# Mutating a nanobody against a DUF192 domain-containing protein

The starting design is a 115-residue nanobody that sets all three CDRs against a surface made mostly of loops. Its target is a DUF192 domain-containing protein from Alcaligenaceae. Every structure and every effect on binding described here is a computed prediction, not a measurement.

Target sequence: MGGHPVQAEYAATPEALREGLMHRTALAADAGMLFELGEPDIHCFWMKNTLIPLSIAFIGRDGRIVDIQDMQPRSLEPHCPTAPATQALEMNQGWFARAGVRAGDRVTR

Starting nanobody: QLQLVESGGGLVQAGGSMRLSCAASRNIANLLTGWHRQAPGKQRELVAKIYETEKEYADSVKGRFTISRDNTKNTVYLQMNSLKVEDTAVYYCAAFDSDELRMYWGQGTQVTVSS

Co-folded model of the target and the binder:
Amino acid sequence: MGGHPVQAEYAATPEALREGLMHRTALAADAGMLFELGEPDIHCFWMKNTLIPLSIAFIGRDGRIVDIQDMQPRSLEPHCPTAPATQALEMNQGWFARAGVRAGDRVTR
Amino acid sequence: QLQLVESGGGLVQAGGSMRLSCAASRNIANLLTGWHRQAPGKQRELVAKIYETEKEYADSVKGRFTISRDNTKNTVYLQMNSLKVEDTAVYYCAAFDSDELRMYWGQGTQVTVSS
């Protein structure tokens, strides 16, 4: 991710996608979760039951970041990408900014 | 899949009241539901949302609008009182299904407030 290694857990099953990072009290500095969402669509996320501040990067089918949004703990506000995405990456809030990662950047795995 | 159908819009004089309804095609008890609006030339904005018993309103409508929900009828309501010309917009019903990671939208109903 922008030349910075990420230690991402992978969520692809319905149970894993639903759970996400809920109930976690901490996340290591470079740890995150990569969500496999399938078909390109406007897949929205919220922070219900999520206890730590996160940022989410929505990733399009071309492997580039569509947009990045900060999300507040326990908020019920849905966060939706500005264009269809096939994956999403959640990291500690501020991680993308500190890594210099922005919309349009290519994500390699 | 969820279908949302709005009704109750139309023309009303400033200071008047109007009630919008949103009929859902399936159970909405565990969904985040609400109302957004879009005035000509402006971006769509949140008006009100409800999840379980928790309600939230845009500052511009607090004290004038009330969201409610009847889960037995799969229907979300927006009671709009003390209407202003600024409230003129297309009002959209919305629902968020966190299991599907998907927002659903109705087709919208026009509300026009005349002076």
């Amino acid at each position: 991710m922008g030349g910075h290694p990420v230690q991402a857990e992978y969520a692809a099953t319905p149970e894993a996608l639903r759970e996400g990072l809920m109930h976690r009290t901490a996340l290591a500095a470079d740890a995150g979760m990569l969500f496999e969402l399938g078909e390109p669509d406007i897949h929205c996320f919220w922070m219900k039951n999520t206890l730590i501040p996160l940022s989410i990067a929505f990733i399009g089918r071309d492997g580039r970041i569509v947009d990045i949004q900060d999300m507040q703990p326990r908020s019920l506000e849905p966060h939706c990408p500005t264009a269809p995405a096939t994956q999403a990456l959640e990291m500690n809030q501020g991680w993308f900014a500190r890594a210099g990662v922005r919309a349009g950047d290519r994500v390699t795995r | 899949q969820l279908q949302l159908v709005e009704s109750g819009g139309g023309l009303v004089q400033a200071g008047g009241s109007m009630r919008l309804s949103c009929a859902a095609s399936r159970n909405i008890a565990n969904l985040l539901t609400g109302w957004h609006r879009q005035a000509p030339g402006k971006q769509r904005e949140l008006v009100a949302k409800i999840y379980e018993t928790e309600k939230e309103y845009a500052d511009s409508v607090k004290g004038r609008f009330t969201i409610s929900r009847d889960n037995t009828k799969n229907t979300v309501y927006l009671q709009m009182n003390s209407l202003k010309v600024e409230d003129t917009a297309v009002y959209y019903c919305a629902a968020f299904d966190s299991d599907e990671l998907r927002m659903y939208w109705g087709q919208g109903t026009q509300v026009t407030v005349s002076s």

Residues are numbered sequentially along each chain, not by an antibody scheme. The nanobody's Leu32, Tyr51, Phe96 and Ser98 gather around target Trp46. In CDR3, Leu101 makes a backbone-to-backbone hydrogen bond with target Cys44, Met103 lies against target Cys44 and Pro78, and Asp99 forms a salt bridge with target Arg18. Each trial makes one mutation in the running best, initially this design.

## The surface around target Trp46 and Pro78

In the nanobody's CDR3, Phe96 rests against target Cys44, Phe45, Trp46 and Pro78. What does F96M do?

The mutant is predicted to bind far worse, and Phe96 stays. No reliable bound arrangement emerges, so there are no new contacts to read. Methionine is also hydrophobic, but a flexible chain probably cannot replace a broad, rigid ring here.

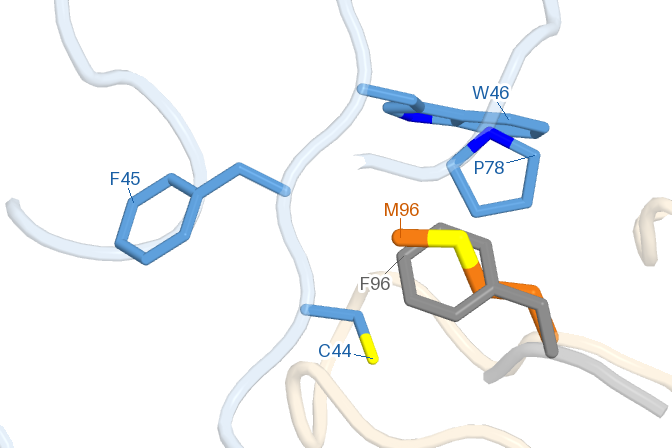
F96M is shown with target Cys44, Phe45, Trp46 and Pro78, the old side chain in gray, the new one in orange and the target's residues in blue. Only one of the repeated predictions is pictured each time, with dashes for its possible hydrogen bonds; only those that persist from model to model count as bonds in the text.

From CDR1, the nanobody's Leu32 touches target Trp46 and Pro78. How does L32T fare?

It is predicted to bind far worse and is dropped. The nanobody can no longer be placed with confidence. Threonine is shorter and more polar than leucine, and likely covers these two target rings poorly.

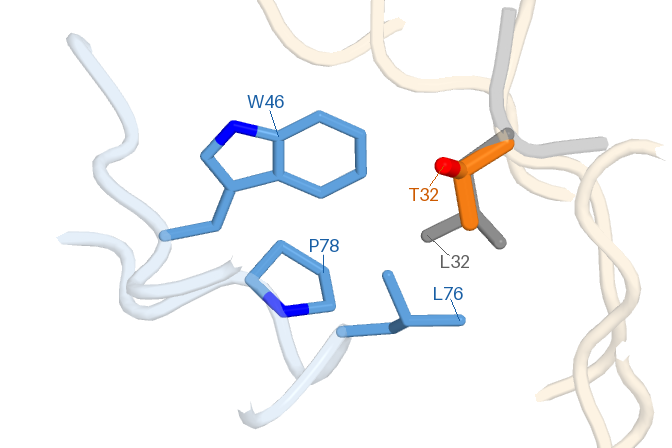
L32T is shown beside target Trp46, Leu76 and Pro78.

## The patches at target Phe45 and Leu76

Besides making its backbone hydrogen bond, the nanobody's Leu101 lies against target His43 and Phe45. What follows from L101F?

This design is predicted to bind better and becomes the running best. Phe101 keeps the old contacts and the hydrogen bond, and also presses against target Leu17, Leu37 and Cys44. The nanobody's Asp99 gains close contact with its partner, target Arg18. The larger ring appears to fill a hydrophobic space that leucine only partly occupies.

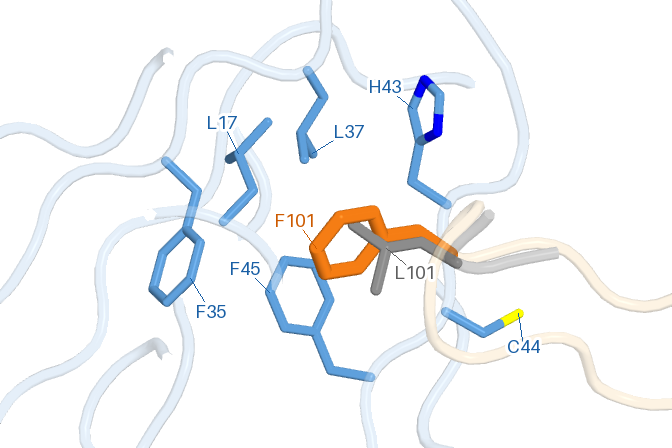
L101F is shown among target Leu17, Phe35, Leu37, His43, Cys44 and Phe45.

In CDR2, the nanobody's Lys49 only grazes target Leu76, Glu77 and Pro78. What is the effect of K49Y?

Predicted binding is about the same, so the running best keeps Lys49. Tyrosine settles against target Glu77 and Pro78. Elsewhere on the nanobody, Leu32 reaches target Leu76, Glu56 hydrogen-bonds to the backbone of that same target residue, and Glu54 forms a salt bridge with target Lys48. The contacts do not explain why these additions bring no gain.

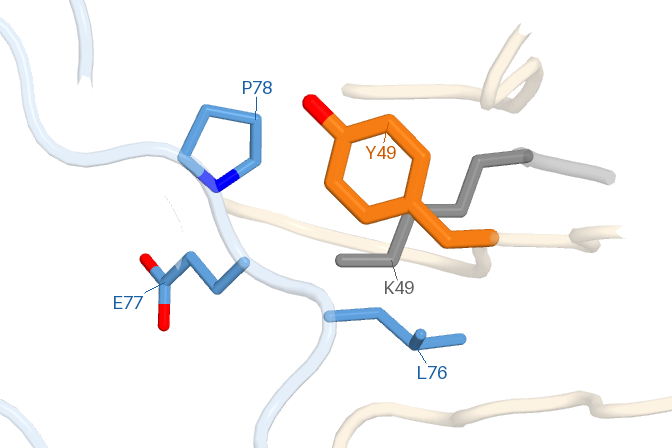
K49Y is shown next to target Leu76, Glu77 and Pro78.

The nanobody's Phe101 now touches target Leu17, Leu37, His43, Cys44 and Phe45. How does F101S compare?

The serine variant is predicted to bind far worse and is set aside. It retains the backbone bond to target Cys44, and both touches and hydrogen-bonds to target His43, but the other contacts vanish. A new polar bond seems a poor exchange for the lost hydrophobic surface.

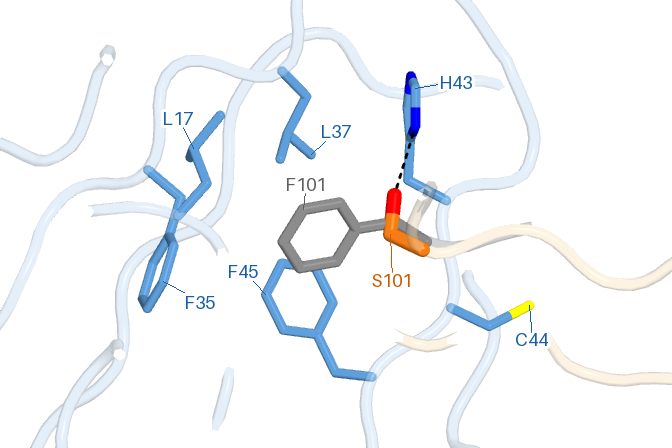
F101S is shown with target residues including Leu17, Leu37, His43 and Phe45.

F101I puts isoleucine in place of that same ring, between target Leu17, Leu37 and the His43 to Phe45 stretch. What happens?

With isoleucine the nanobody is predicted to bind far worse, so Phe101 remains. The modelled complex is too uncertain to supply contacts. Since leucine is workable here, shape probably matters as well as hydrophobicity: isoleucine branches right beside the backbone that bonds to target Cys44.

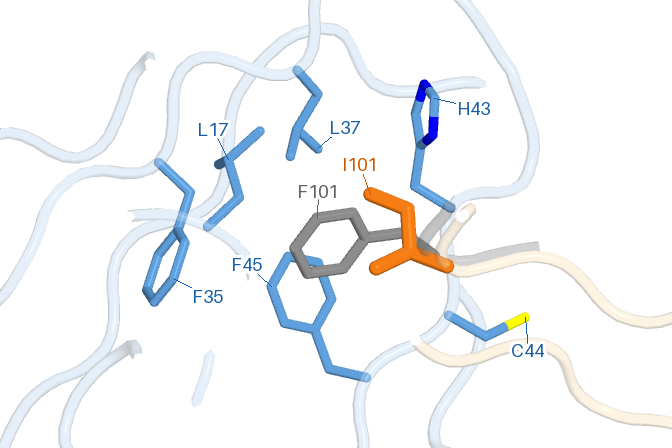
F101I is shown near target Leu17, Leu37, His43, Cys44 and Phe45.

## Along the target's His43 to Lys48 stretch

Tyr51, in the nanobody's CDR2, leans on target Trp46, Lys48 and Leu76. What comes of Y51E?

The result is predicted to bind worse, and tyrosine is retained. Glu51 still touches those residues, and both it and the nanobody's Glu52 form salt bridges with target Lys48. Charge pairing apparently fails to make up for losing a ring beside the nonpolar Trp46 and Leu76 of the target.

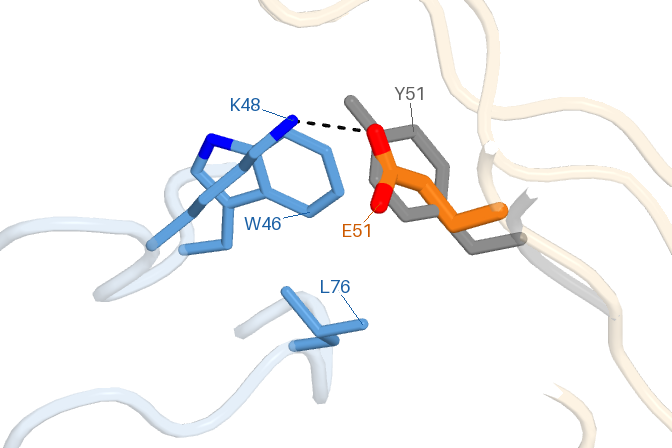
Y51E is shown with target Trp46, Lys48 and Leu76.

The nanobody's Glu100, in CDR3, makes only glancing contact with target His43. Where does E100H leave the design?

It is predicted to bind worse, leaving the running best unchanged. His100 has no consistent contact with the target. The loss of negative charge or a shift in the loop might matter, but the contacts offer no clear explanation.

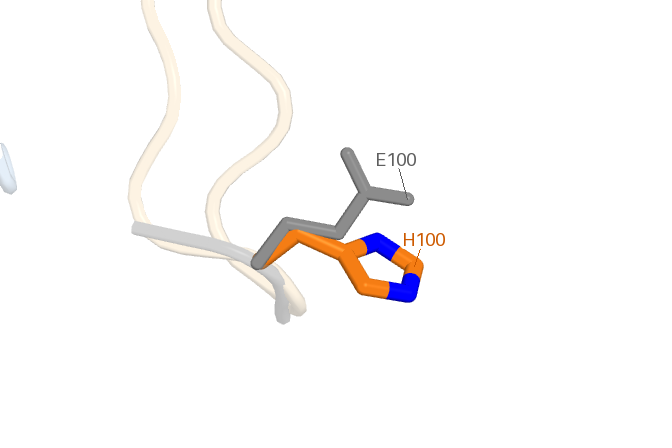
E100H is shown with no target residue near enough to be drawn.

At the nanobody's Leu32, which meets target Trp46 and Pro78, what does L32M bring?

The methionine version is predicted to bind worse and is not kept. Met32 touches the same target residues, and the nanobody's Tyr51 gains a hydrogen bond to target Lys48. Methionine has the reach that threonine lacks, which may explain the smaller loss, but it probably fits less snugly than leucine.

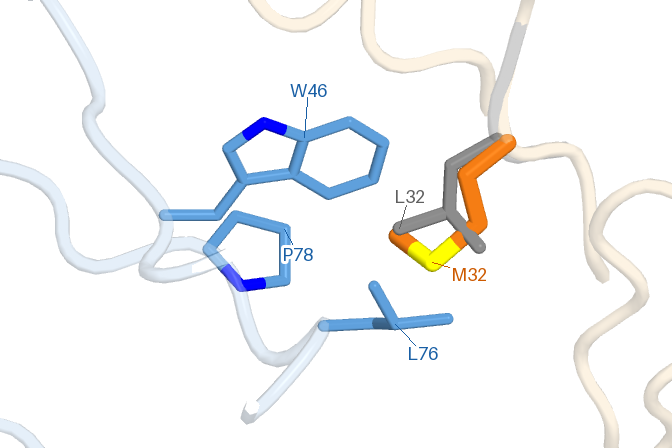
L32M is shown against target Trp46, Leu76 and Pro78.

F101Y adds a hydroxyl to the nanobody ring that contacts target Leu17, Leu37, His43, Cys44 and Phe45. How does the design respond?

It is predicted to bind far worse, and phenylalanine stays. Tyr101 keeps the backbone bond to target Cys44 and most of the contacts. It adds a hydrogen bond to the backbone of target Leu17 but loses touch with target Leu37. The hydroxyl may displace the ring, or cost more to bury than its hydrogen bond repays.

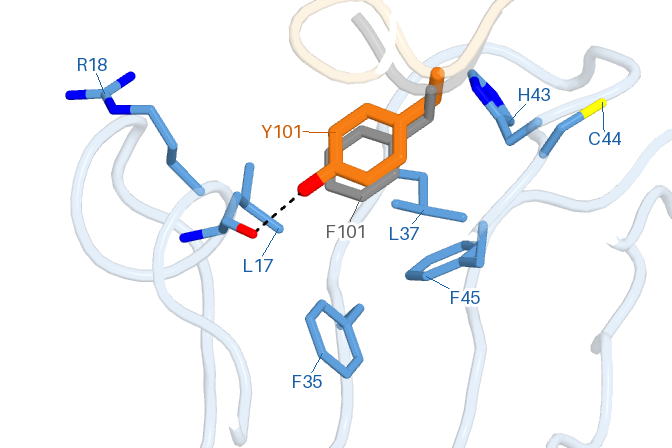
F101Y is shown among target Leu17, Arg18, Leu37, His43, Cys44 and Phe45.

In CDR3, the nanobody's Ser98 sits against target Trp46. What is the outcome of S98V?

This mutant is predicted to bind worse, so serine is kept. Val98 still touches target Trp46, while the nanobody's Asp99 loses its close packing with target Arg18. The bulkier, branched side chain may nudge this part of the loop out of position.

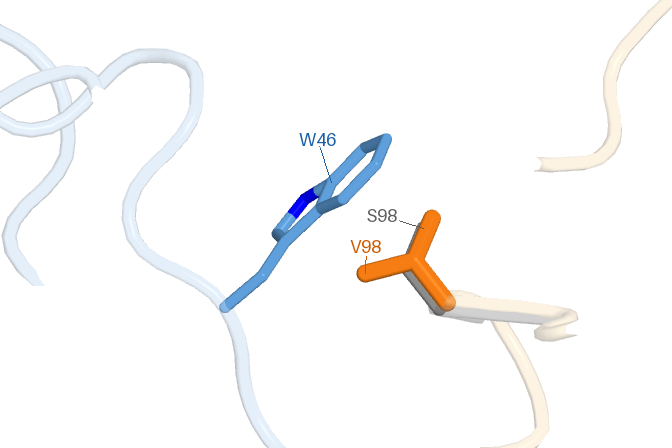
S98V is shown beside target Trp46.

L32V changes the nanobody's CDR1 leucine where it contacts target Trp46 and Pro78. How does this trial turn out?

The variant is predicted to bind far worse and is discarded. As with threonine, there is no dependable placement on the target. Valine is nonpolar, so polarity alone cannot account for both results, and their shared short, beta-branched shape is the likelier cause.

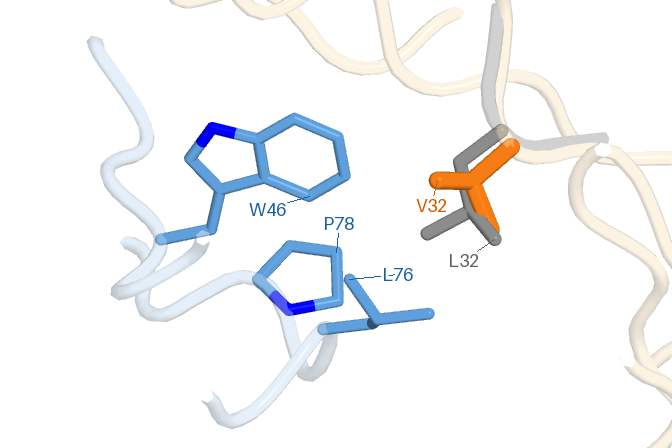
L32V is shown with target Trp46, Leu76 and Pro78.

What happens when Y51D puts aspartate where the nanobody's tyrosine touches target Trp46, Lys48 and Leu76?

The design is predicted to bind far worse, and Tyr51 stays. Asp51 forms a salt bridge with target Lys48 but loses the tyrosine's packing. Glutamate, one carbon longer, keeps that packing and suffers less, which suggests that covering this surface matters more than pairing charges.

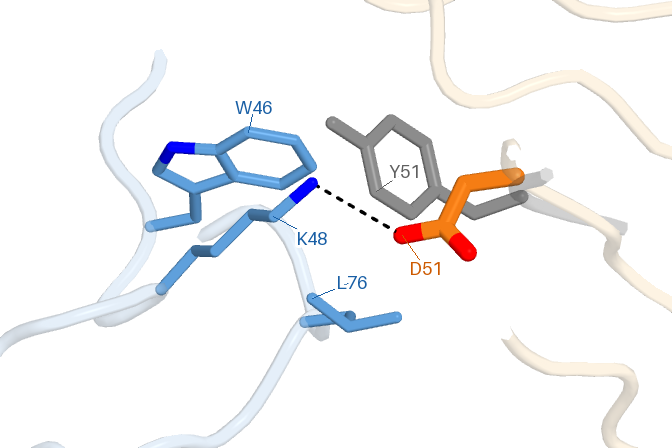
Y51D is shown near target Trp46, Lys48 and Leu76.

Y51F removes the hydroxyl from the same nanobody residue, still set against target Trp46, Lys48 and Leu76. What is the effect?

The two designs are predicted to bind about equally well, and the running best keeps tyrosine. Phe51 touches the same target residues. The ring therefore seems to do the work, with little help from the hydroxyl.

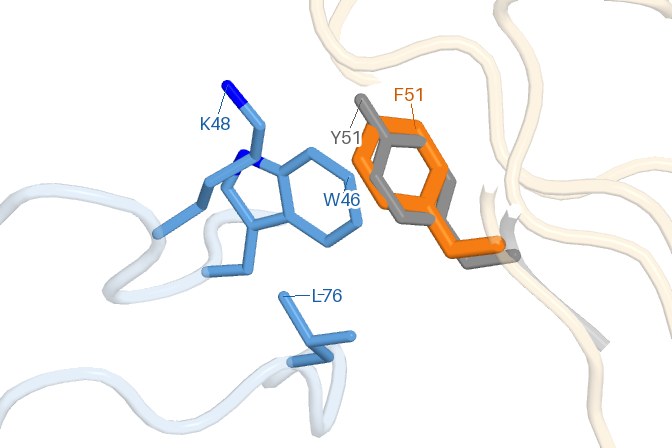
Y51F is shown alongside target Trp46, Lys48 and Leu76.

The nanobody's Phe101 bonds to target Cys44 through its backbone and reaches target Leu17, Leu37, His43 and Phe45. How does F101P fare?

With proline the design is predicted to bind far worse, and the mutation is dropped. No trustworthy complex is obtained. Proline lacks both the aromatic ring and a backbone NH, and it restricts the loop's shape, so it could disrupt the packing and the backbone pairing together.

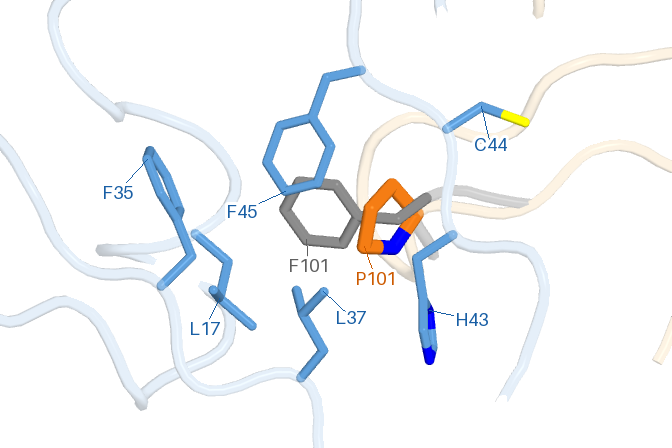
F101P is shown with target Leu17, Leu37, His43, Cys44 and Phe45.

F96L replaces the nanobody's CDR3 ring that spans target Cys44, Phe45, Trp46 and Pro78. What results?

The leucine variant is predicted to bind far worse, so Phe96 is retained. The nanobody's position on the target becomes uncertain, as it does with methionine. Together the two trials suggest that this site needs the size and flat face of phenylalanine.

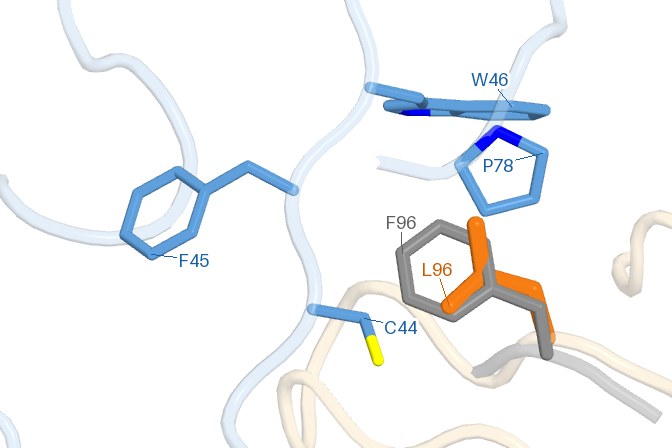
F96L is shown among target Cys44, Phe45, Trp46 and Pro78.

## The target's Leu76 loop and Arg18 helix

The nanobody's Lys49 still only brushes target Leu76, Glu77 and Pro78. What does K49V do?

The mutant is predicted to bind better and becomes the running best, carrying both L101F and K49V. Val49 rests against target Leu76, which the nanobody's Leu32 now touches too. Nanobody framework residue Leu46 meets target Glu77, and nanobody Glu54 forms a salt bridge with target Lys48.

A compact nonpolar side chain may let this target loop settle closer. K49Y also removes the charge and gains the Leu32 and Glu54 contacts without a predicted benefit, so valine's particular fit is the more plausible difference.

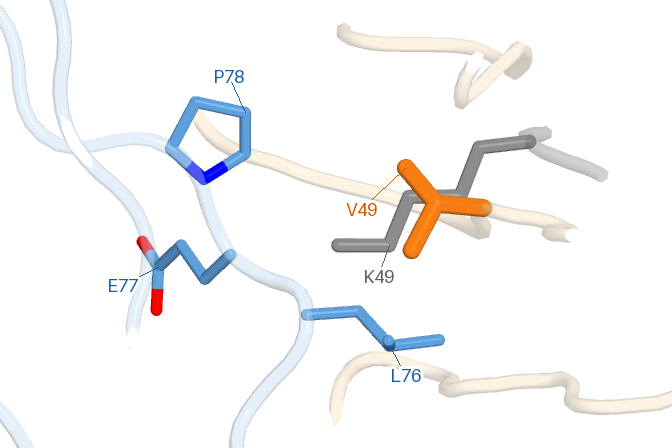
K49V is shown beside target Leu76, Glu77 and Pro78.

Also in CDR2, the nanobody's Lys55 has marginal contact with target Leu76. How does K55I compare?

Predicted binding is essentially unchanged, and lysine stays. Ile55 likewise only skims target Leu76. The position probably lies too far toward the edge for a hydrophobic side chain to add much.

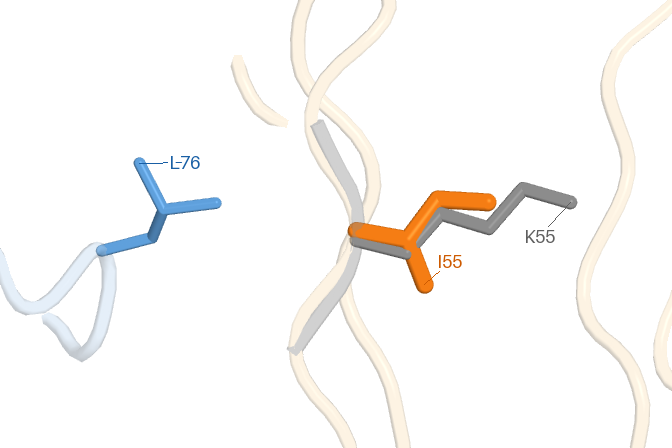
K55I is shown with target Leu76.

In CDR3, the nanobody's Asp99 lies against Arg18, in a target helix, and forms a salt bridge with it. What follows from D99E?

The design is predicted to bind about as well as before, so Asp99 remains. Glu99 keeps contact with target Arg18 but loses the salt bridge. That particular bridge may contribute little, at least while a negative charge stays nearby.

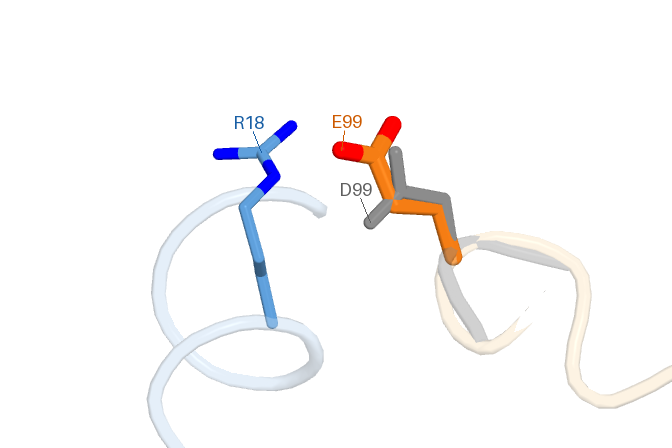
D99E is shown next to target Arg18.

## The whole interface

The best design overall carries L101F and K49V. It is predicted to bind far better than the starting nanobody, and its interface is modelled with confidence.

Final nanobody: QLQLVESGGGLVQAGGSMRLSCAASRNIANLLTGWHRQAPGKQRELVAVIYETEKEYADSVKGRFTISRDNTKNTVYLQMNSLKVEDTAVYYCAAFDSDEFRMYWGQGTQVTVSS

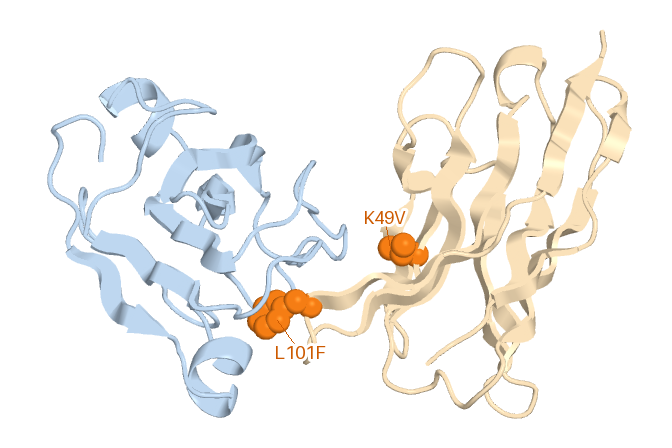
The final complex is shown with the target in pale blue, the nanobody in pale orange and the side chains changed by K49V and L101F as orange spheres.

The predictions favor a binder that covers target Trp46 and Pro78 with closely fitting nonpolar side chains. On this nanobody, that means phenylalanine at 96 and leucine at 32, joined beside target Trp46 by an aromatic ring at 51, either tyrosine or phenylalanine, and a small serine at 98. At 101 they favor phenylalanine, which reaches target Leu17 and Leu37 while its backbone pairs with target Cys44. At 49 they favor a compact valine against target Leu76.

Polar contacts border this core: the nanobody's Glu54 pairs with target Lys48, its Asp99 pairs with target Arg18, and its Glu56 hydrogen-bonds to target Ser75 and the backbone of target Leu76, although it sits near the like charge of target Glu77. Nanobody Glu54 and Glu56 are never mutated, so their individual worth is unknown. Positions 55 and 99 tolerate the mutations tried, while 100 does better with glutamate than with histidine.

The predictions argue against short beta-branched residues at nanobody position 32, methionine or leucine at 96, valine at 98, acidic residues at 51, and serine, isoleucine, tyrosine or proline at 101. Above all, they disfavor giving up well-fitted hydrophobic contact to gain a hydrogen bond or a salt bridge.